# A minibinder for a Sphingobacterium WG repeat-containing protein

The target is a WG repeat-containing protein from Sphingobacterium, possibly a single domain of it.

Target sequence: MGILDDNFHIICQPEYDHIGPFYDGRAWVIKGQKGGFVNSAFRLVIPIEYDCVEAYALGFTRVEKDGEAFYIDVHGKRIQPSDTEIAERRNAIERRNTGFFEFSS

The site combines a phenylalanine-rich strand near the target's C-terminus with a short strand and several loops from earlier in the chain. The binder is a 94-residue minibinder.

Starting binder sequence: SNFHNIKMLLEVNGKIMEAYGDVKDPELRRAVVRALEELLKLHPELKFTRIDVLADPEIMAIEIIIIAGDKEVTLHAIKSGEKFLASYPIEDLN

A model of the two together, with the target as the first chain:
Amino acid sequence: MGILDDNFHIICQPEYDHIGPFYDGRAWVIKGQKGGFVNSAFRLVIPIEYDCVEAYALGFTRVEKDGEAFYIDVHGKRIQPSDTEIAERRNAIERRNTGFFEFSS
Amino acid sequence: SNFHNIKMLLEVNGKIMEAYGDVKDPELRRAVVRALEELLKLHPELKFTRIDVLADPEIMAIEIIIIAGDKEVTLHAIKSGEKFLASYPIEDLN
């Protein structure tokens, strides 16, 4: 049951445990023990259904679901990158570092 | 979205700073201030020269684009429960 506004709109405040930085217009989010991805407007565009998620790089990322690891593009479509593309993504990620913090307002 | 001609005055660590944006929600305005204070705690050498803010009160999220000299970093934060969760690429500050 959600909160209704003036237009009987259900407004559900998202409750994420953690959020990553944005790359390729996607940021991973964690809720419970599952992950998904939001776009830059913080809309959930890849459902929270993965056991493991990583930041995107070069237009794709690696996820894990039900014991299987695979790659998805920015639309959540399963793809098979070449070995060269995987290595290039790994190199791009190795140059990154991500800051995280929490606060109350 | 565009941060055009609307400026806000923010009190960050006791100092008044200008930011470009139109953050009407009081909690999100405080969240901007708190996020900047936390960032300065982690990176005390930064001297902000321009701050642009986008806020979405429907989901209680903010995007802060910070210019500090020749460095630019984008911080994102979203409210989850009673806290905001924030992230930013640290490599953009090196």
């Amino acid at each position: 049951m959600g909160i209704l506004d003036d237009n009987f709109h259900i407004i559900c405040q998202p409750e994420y445990d953690h959020i990553g930085p944005f790359y390729d217009g996607r940021a991973w989010v964690i809720k419970g023990q599952k992950g998904g991805f939001v776009n830059s407007a913080f809309r959930l565009v890849i459902p929270i259904e993965y056991d493991c998620v990583e930041a995107y790089a070069l237009g794709f990322t690696r996820v894990e679901k039900d014991g299987e690891a695979f790659y998805i593009d920015v639309h959540g479509k399963r793809i098979q990158p070449s070995d060269t593309e995987i290595a290039e993504r790994r190199n791009a990620i190795e140059r990154r570092n991500t800051g995280f913090f929490e606060f109350s307002s | 979205s565009n941060f055009h001609n609307i400026k806000m005055l923010l009190e960050v660590n006791g100092k008044i700073m200008e930011a470009y944006g139109d953050v009407k929600d009081p909690e999100l305005r405080r969240a901007v201030v708190r996020a900047l204070e936390e960032l300065l705690k982690l990176h005390p050498e930064l001297k902000f020269t321009r701050i642009d803010v986008l806020a979405d009160p429907e989901i209680m999220a903010i995007e802060i684009i910070i210019i500090a000299g020749d460095k630019e970093v984008t911080l994102h934060a979203i409210k989850s429960g009673e806290k905001f969760l924030a992230s930013y690429p640290i490599e953009d500050l090196n």

All structures and outcomes here are computed predictions, untested by experiment.

At the start, binder strand 6 pairs backbone to backbone with target Asn97, Gly99, Phe101 and Phe103. Binder helix 1 covers those phenylalanines, while strands 4 and 5 meet target Phe42. Each round mutates the parent, meaning the best binder design so far.

## Strand 6 and its neighbours

Round 1 puts isoleucine in place of Ala86, histidine in place of Ile90 and tryptophan in place of Glu91. The variant is predicted to bind worse, so the parent stays. In the parent, Ala86 pairs with target Phe101, Ile90 pairs with target Asn97, and Glu91 hydrogen-bonds to target Tyr23. The variant cannot be placed reliably. Added bulk may disturb the pairing, but no single mutation can be blamed.

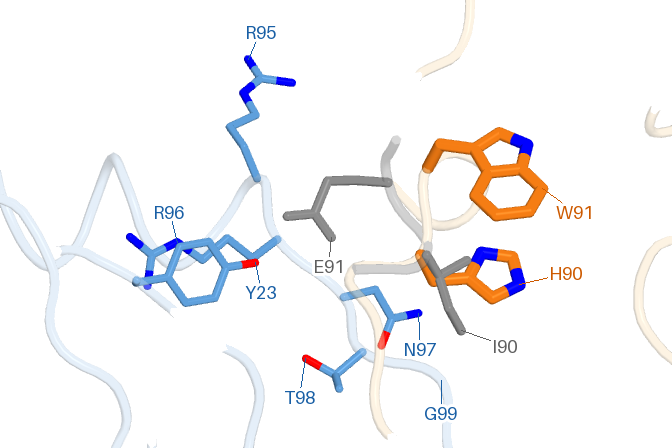
Histidine in place of Ile90 and tryptophan in place of Glu91, with old side chains gray, new ones orange, and target Tyr23 and Arg95 to Gly99 blue. Only one of the repeated predictions is pictured each time, with dashes for its possible hydrogen bonds; only those that persist from model to model count as bonds in the text.

Round 2 tries isoleucine in place of Met60, arginine in place of Ala77 and leucine in place of Ile90. The predicted verdict is a severely impaired binder. The original residues touch target Gln13, Phe103 and Asn97 to Gly99, respectively, and the variant has no dependable bound structure. A long, charged arginine may fit poorly against Phe103, though it is not tested alone.

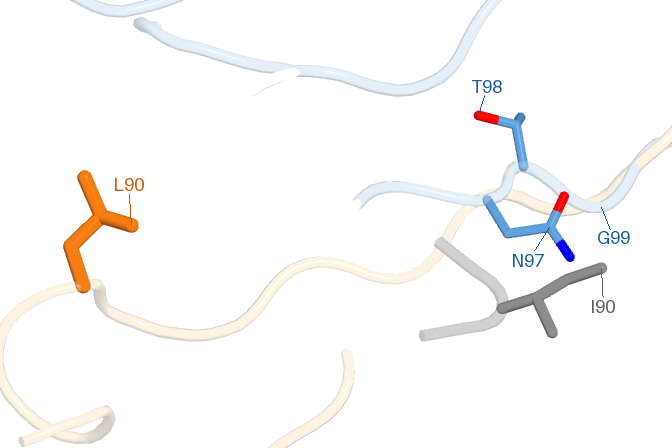
Leucine in place of Ile90, laid onto the parent's pose beside target Asn97, Thr98 and Gly99.

Round 3 puts glutamate in place of Pro89. This form is predicted to grip the target far more tightly and becomes the parent. Proline only grazes the target, whereas glutamate hydrogen-bonds to target Tyr23 and rests against it and Thr98. Binder Glu91 gives up its own bond to Tyr23. A carboxylate is a good partner for a tyrosine hydroxyl, and removing proline may also let the strand adopt a more regular shape.

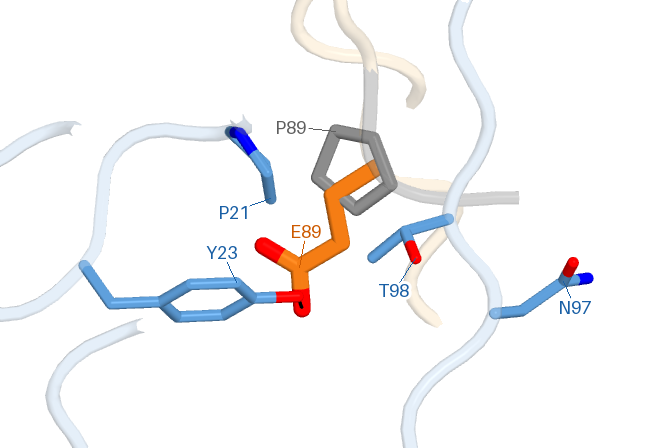
Glutamate in place of Pro89, with target Pro21, Tyr23, Asn97 and Thr98.

Round 4 brings phenylalanine in place of Ile59 and histidine in place of both Leu85 and Tyr88. Predicted binding is far worse. Phe59 keeps contact with target Phe42 but lacks the backbone bond to Gln13. His85 hydrogen-bonds to target Asp17 and Glu102 but leaves Tyr16, and His88 adds a bond to target Gly99 but leaves Thr98. The new polar contacts may not repay the lost packing.

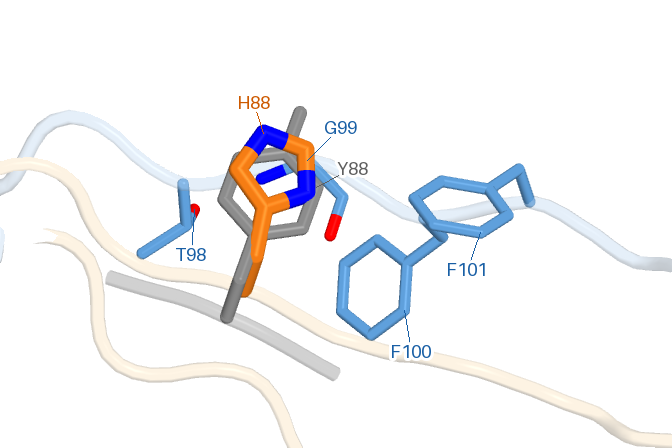
Histidine in place of Tyr88, with target Thr98 to Phe101.

Round 5 has alanine in place of Leu85. The computed verdict is a greatly impaired binder. Leucine spans target Tyr16, Asp17, His18 and Glu102, while alanine touches only target Phe100. Backbone bonds from binder Ile59 and Lys79 to target Gln13 also disappear. Leucine probably serves as a nonpolar bridge between the two target segments, a gap that a methyl group cannot span.

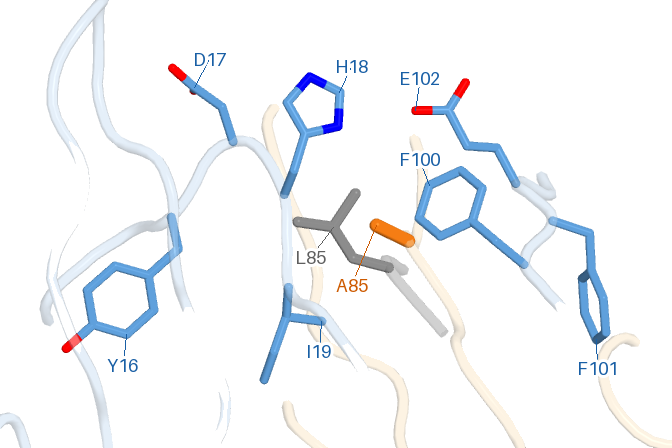
Alanine in place of Leu85, with target Tyr16 to Ile19 and Phe100 to Glu102.

## The sheet face and helix 1

Round 6 puts phenylalanine in place of Ala61. This form is expected to grip less tightly. Both side chains touch target Phe42, so the ring finds no new partner, and binder Lys79 loses its backbone bond to target Gln13. In this parent, the extra bulk may nudge the sheet out of position.

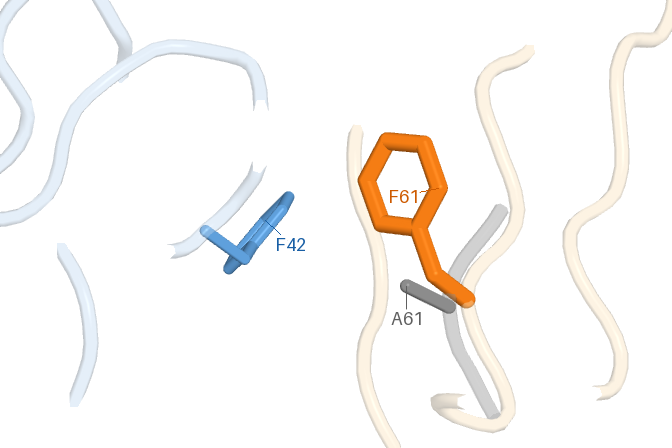
Phenylalanine in place of Ala61, with target Phe42.

Round 7 combines valine in place of Glu82, leucine in place of Tyr88 and phenylalanine in place of Glu89. The variant is predicted to bind worse. Position 82 remains at the fringe, and Leu88 keeps the tyrosine's partners. Phe89 still meets target Tyr23 but cannot hydrogen-bond to it and no longer reaches Thr98. That loss is a plausible cause, though it is not isolated.

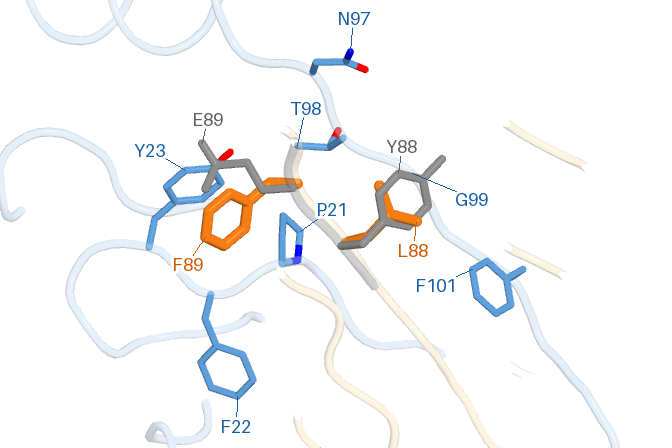
Leucine in place of Tyr88 and phenylalanine in place of Glu89, near target Tyr23, Thr98, Gly99 and Phe101.

Round 8 has tyrosine in place of both Lys79 and Gly81, and alanine in place of Phe84. The modelled verdict is an impaired binder. Tyr79 trades a backbone bond to target Gln13 for a bond to Ser105, and Tyr81 leans on target Glu15. Ala84 stays paired with target Phe103 but loses Ser105, while binder Ala77 parts from that phenylalanine. Thinner cover around target Phe103 may outweigh the additions.

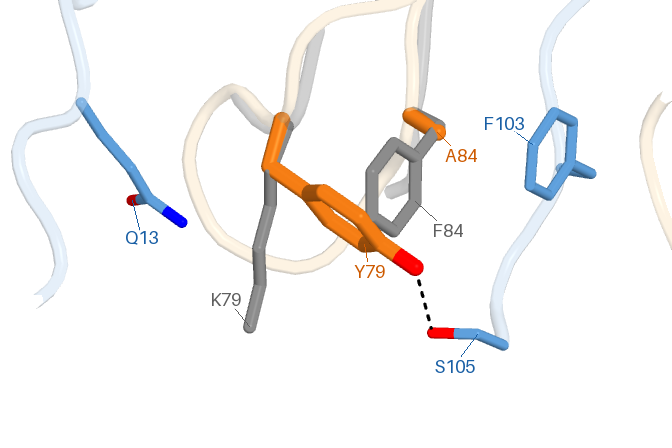
Alanine in place of Phe84 and tyrosine in place of Lys79, with target Gln13, Phe103 and Ser105.

Round 9 puts valine in place of Arg34 in helix 1. The predicted grip is looser. Valine still touches target Phe103 but cannot supply arginine's hydrogen bond to the backbone of target Ser104. Arginine seems to suit this spot because its long stem lies against the ring while its polar tip reaches beyond it.

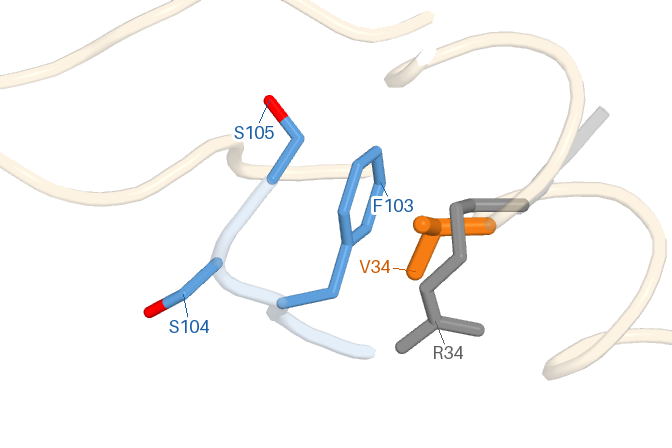
Valine in place of Arg34, with target Phe103, Ser104 and Ser105.

Round 10 tries tryptophan in place of Ile78. The variant is expected to bind worse. Isoleucine sits against target Pro14 and Phe42, and tryptophan spreads over target Gln13, Tyr16, Ile19 and Phe42. Meanwhile binder Leu85 loses target Glu102. The large ring may act as a wedge, touching more of the target while spoiling the fit nearby.

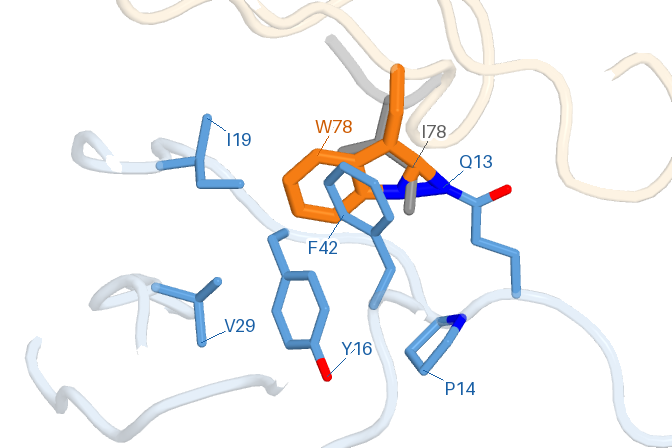
Tryptophan in place of Ile78, near target Gln13, Pro14, Tyr16, Ile19 and Phe42.

Round 11 has leucine in place of Ala35. The predicted verdict is a roughly equivalent binder, and the parent is kept. Leucine reaches target Phe101 as well as Phe103, and binder Glu82 gains backbone bonding to target Ser105. However, binder Arg34 and Ile59 lose their hydrogen bonds to the target, and Ala77 leaves target Phe103. Gains and losses appear to cancel.

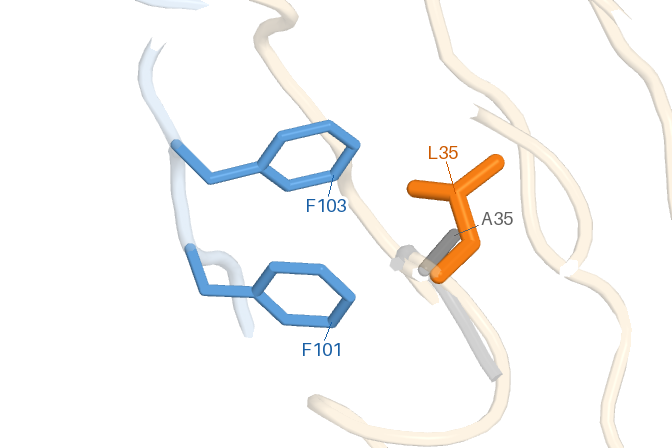
Leucine in place of Ala35, with target Phe101 and Phe103.

Round 12 puts glutamate in place of Leu75. This form is predicted to grip about as tightly and is not carried forward. Leucine rests on target Phe101, which glutamate hardly reaches, and binder Leu85 shifts from target Glu102 to Ile19. The Leu75 contact seems dispensable, perhaps because other binder residues still cover the ring.

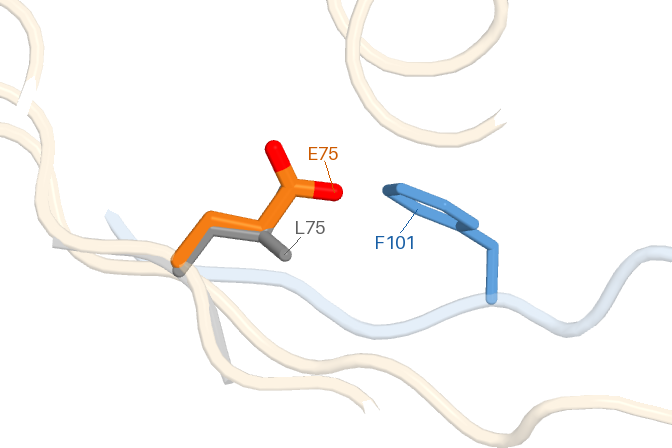
Glutamate in place of Leu75, with target Phe101.

## Along the paired strands

Round 13 tries glutamate in place of Tyr88. Predicted binding is worse. The backbone pairing with target Gly99 and the contact with Phe101 survive, but the contact with Thr98 goes. A broad aromatic ring probably covers this stretch better than a carboxylate, which is costly to withdraw from water.

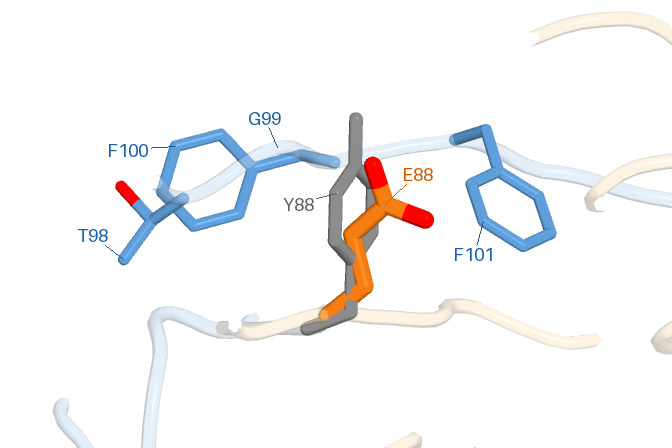
Glutamate in place of Tyr88, with target Thr98 to Phe101.

Round 14 combines glutamine in place of Glu82 with tyrosine in place of both Ser87 and Glu89. The computed verdict is a severely impaired binder. Gln82 stays peripheral. Tyr87 gains target Phe100 but loses serine's bond to the Gly20 backbone, and Tyr89 keeps target Thr98 but abandons Tyr23. Crowding at 87 and loss of the acid at 89 could both contribute.

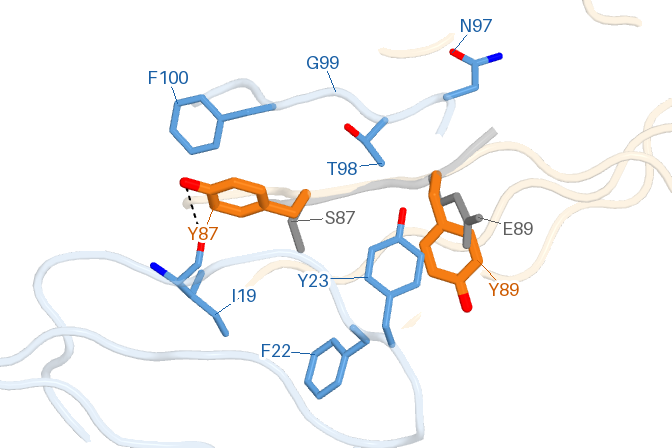
Tyrosine in place of Ser87 and Glu89, near target Ile19, Tyr23, Thr98 and Phe100.

Round 15 puts glutamine in place of Ala86. This form is expected to grip far less tightly. Glutamine keeps the backbone pairing and contact with target Phe101, but binder Leu75 and Ala77 lose target Phe101 and Phe103, respectively. The longer, polar side chain likely props strand 5 away from these rings.

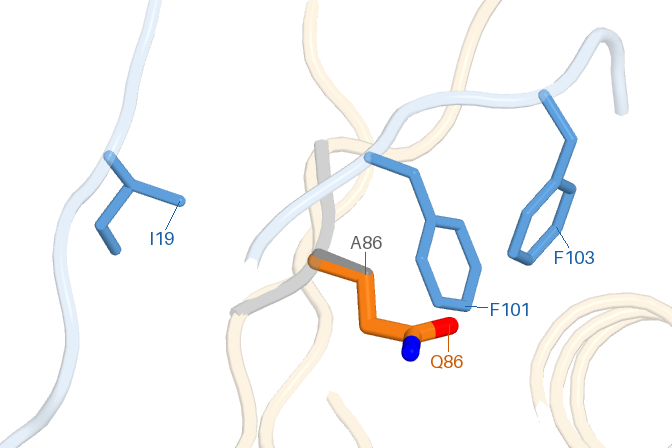
Glutamine in place of Ala86, with target Ile19, Phe101 and Phe103.

Round 16 brings glutamate in place of Leu75, leucine in place of Phe84 and phenylalanine in place of Ser87. The variant is predicted to bind far worse, and its placement on the target is uncertain. In the parent, these positions meet target Phe101, Phe103 with Ser105, and Gly20 with Pro21, respectively. Since Glu75 is tolerated alone, suspicion falls on the ring removed at 84, the ring added at 87, or the combination.

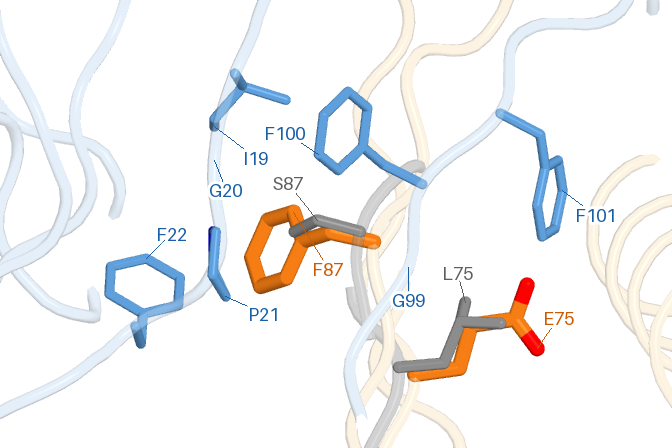
Phenylalanine in place of Ser87 and glutamate in place of Leu75, near target Gly20, Pro21, Phe100 and Phe101.

Round 17 has phenylalanine in place of Ala61, tryptophan in place of Phe84 and alanine in place of Ser87. The predicted verdict is an improved binder, and all three mutations join Glu89 in the new parent. Phe61 touches target Phe22 as well as Phe42. Trp84 stays paired with target Phe103 and now hydrogen-bonds to Ser105. Ala87 gives up serine's hydrogen bond but nestles against target Ile19, Gly20 and Pro21, and binder Ile78 and Leu85 also reach that isoleucine. Because Phe61 alone fares worse in round 6, the gain probably depends on one or both of its companions.

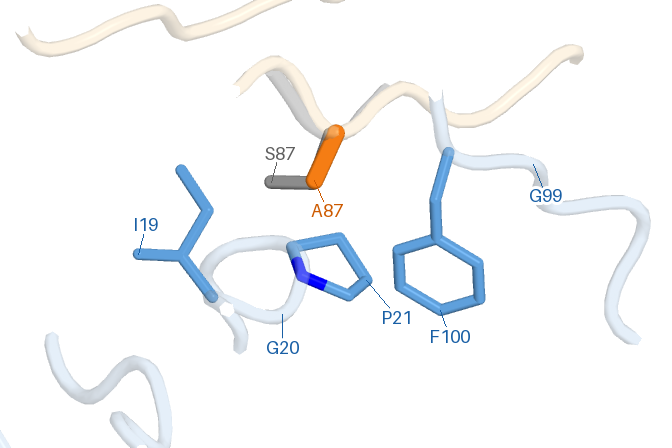
Alanine in place of Ser87, near target Ile19, Gly20, Pro21 and Phe100.

## The flanks of the interface

Round 18 puts glutamate in place of Arg30. The modelled grip is about the same, so the parent stays. Arginine only brushes target Ser105, and glutamate settles against it without a hydrogen bond. Tolerance of a reversed charge suggests that this position contributes little.

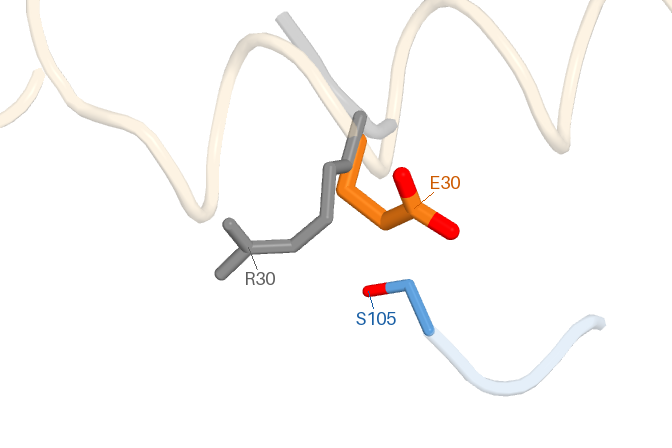
Glutamate in place of Arg30, with target Ser105.

Round 19 tries aspartate in place of Glu89. The variant is predicted to bind better and becomes the parent. Aspartate keeps the hydrogen bond to target Tyr23 and the contacts with it and Thr98, while binder Met60 gains contact with target Gln13. The shorter acid may have less flexibility to lose on binding, but the local contacts do not explain the difference.

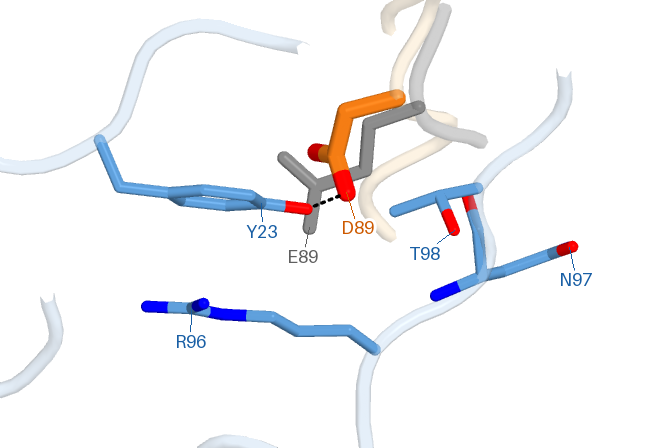
Aspartate in place of Glu89, with target Tyr23, Arg96, Asn97 and Thr98.

## The whole interface

The best design is that of round 19, which differs from the start at Phe61, Trp84, Ala87 and Asp89. It is predicted to bind far better than the starting design, and its interface is modelled with confidence.

Final binder sequence: SNFHNIKMLLEVNGKIMEAYGDVKDPELRRAVVRALEELLKLHPELKFTRIDVLADPEIMFIEIIIIAGDKEVTLHAIKSGEKWLAAYDIEDLN

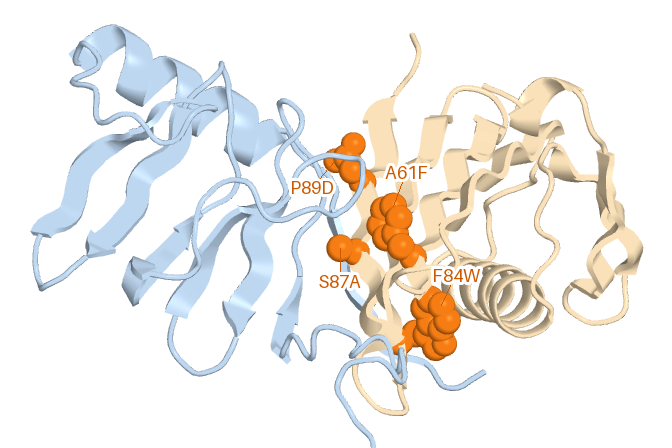
The final complex, with the target pale blue, the binder pale orange and side chains that differ from the start as orange spheres.

The predictions favor a binder whose strand 6 pairs with the target through the backbones of positions 84, 86, 88 and 90. Single mutations give the clearest side-chain preferences: leucine at 85 to bridge the target segments, alanine at 86 beside target Phe101, tyrosine at 88 over target Gly99, and an acid at 89, preferably aspartate, for target Tyr23. A large aromatic at 84 and a small residue at 87 also look favorable, though that evidence comes only from combined mutations.

Around this strand, the predictions favor binder Arg34 for its reach to the target backbone and Ile78 against target Phe42, with Phe61 favored only in the company of Trp84 and Ala87. Binder positions 30, 35 and 75 tolerate the replacements tried. The changes to avoid, on these predictions, are added bulk at 78, 86 or 87, a shortened side chain at 34 or 85, an acid at 88, and proline or, less certainly, an aromatic ring at 89.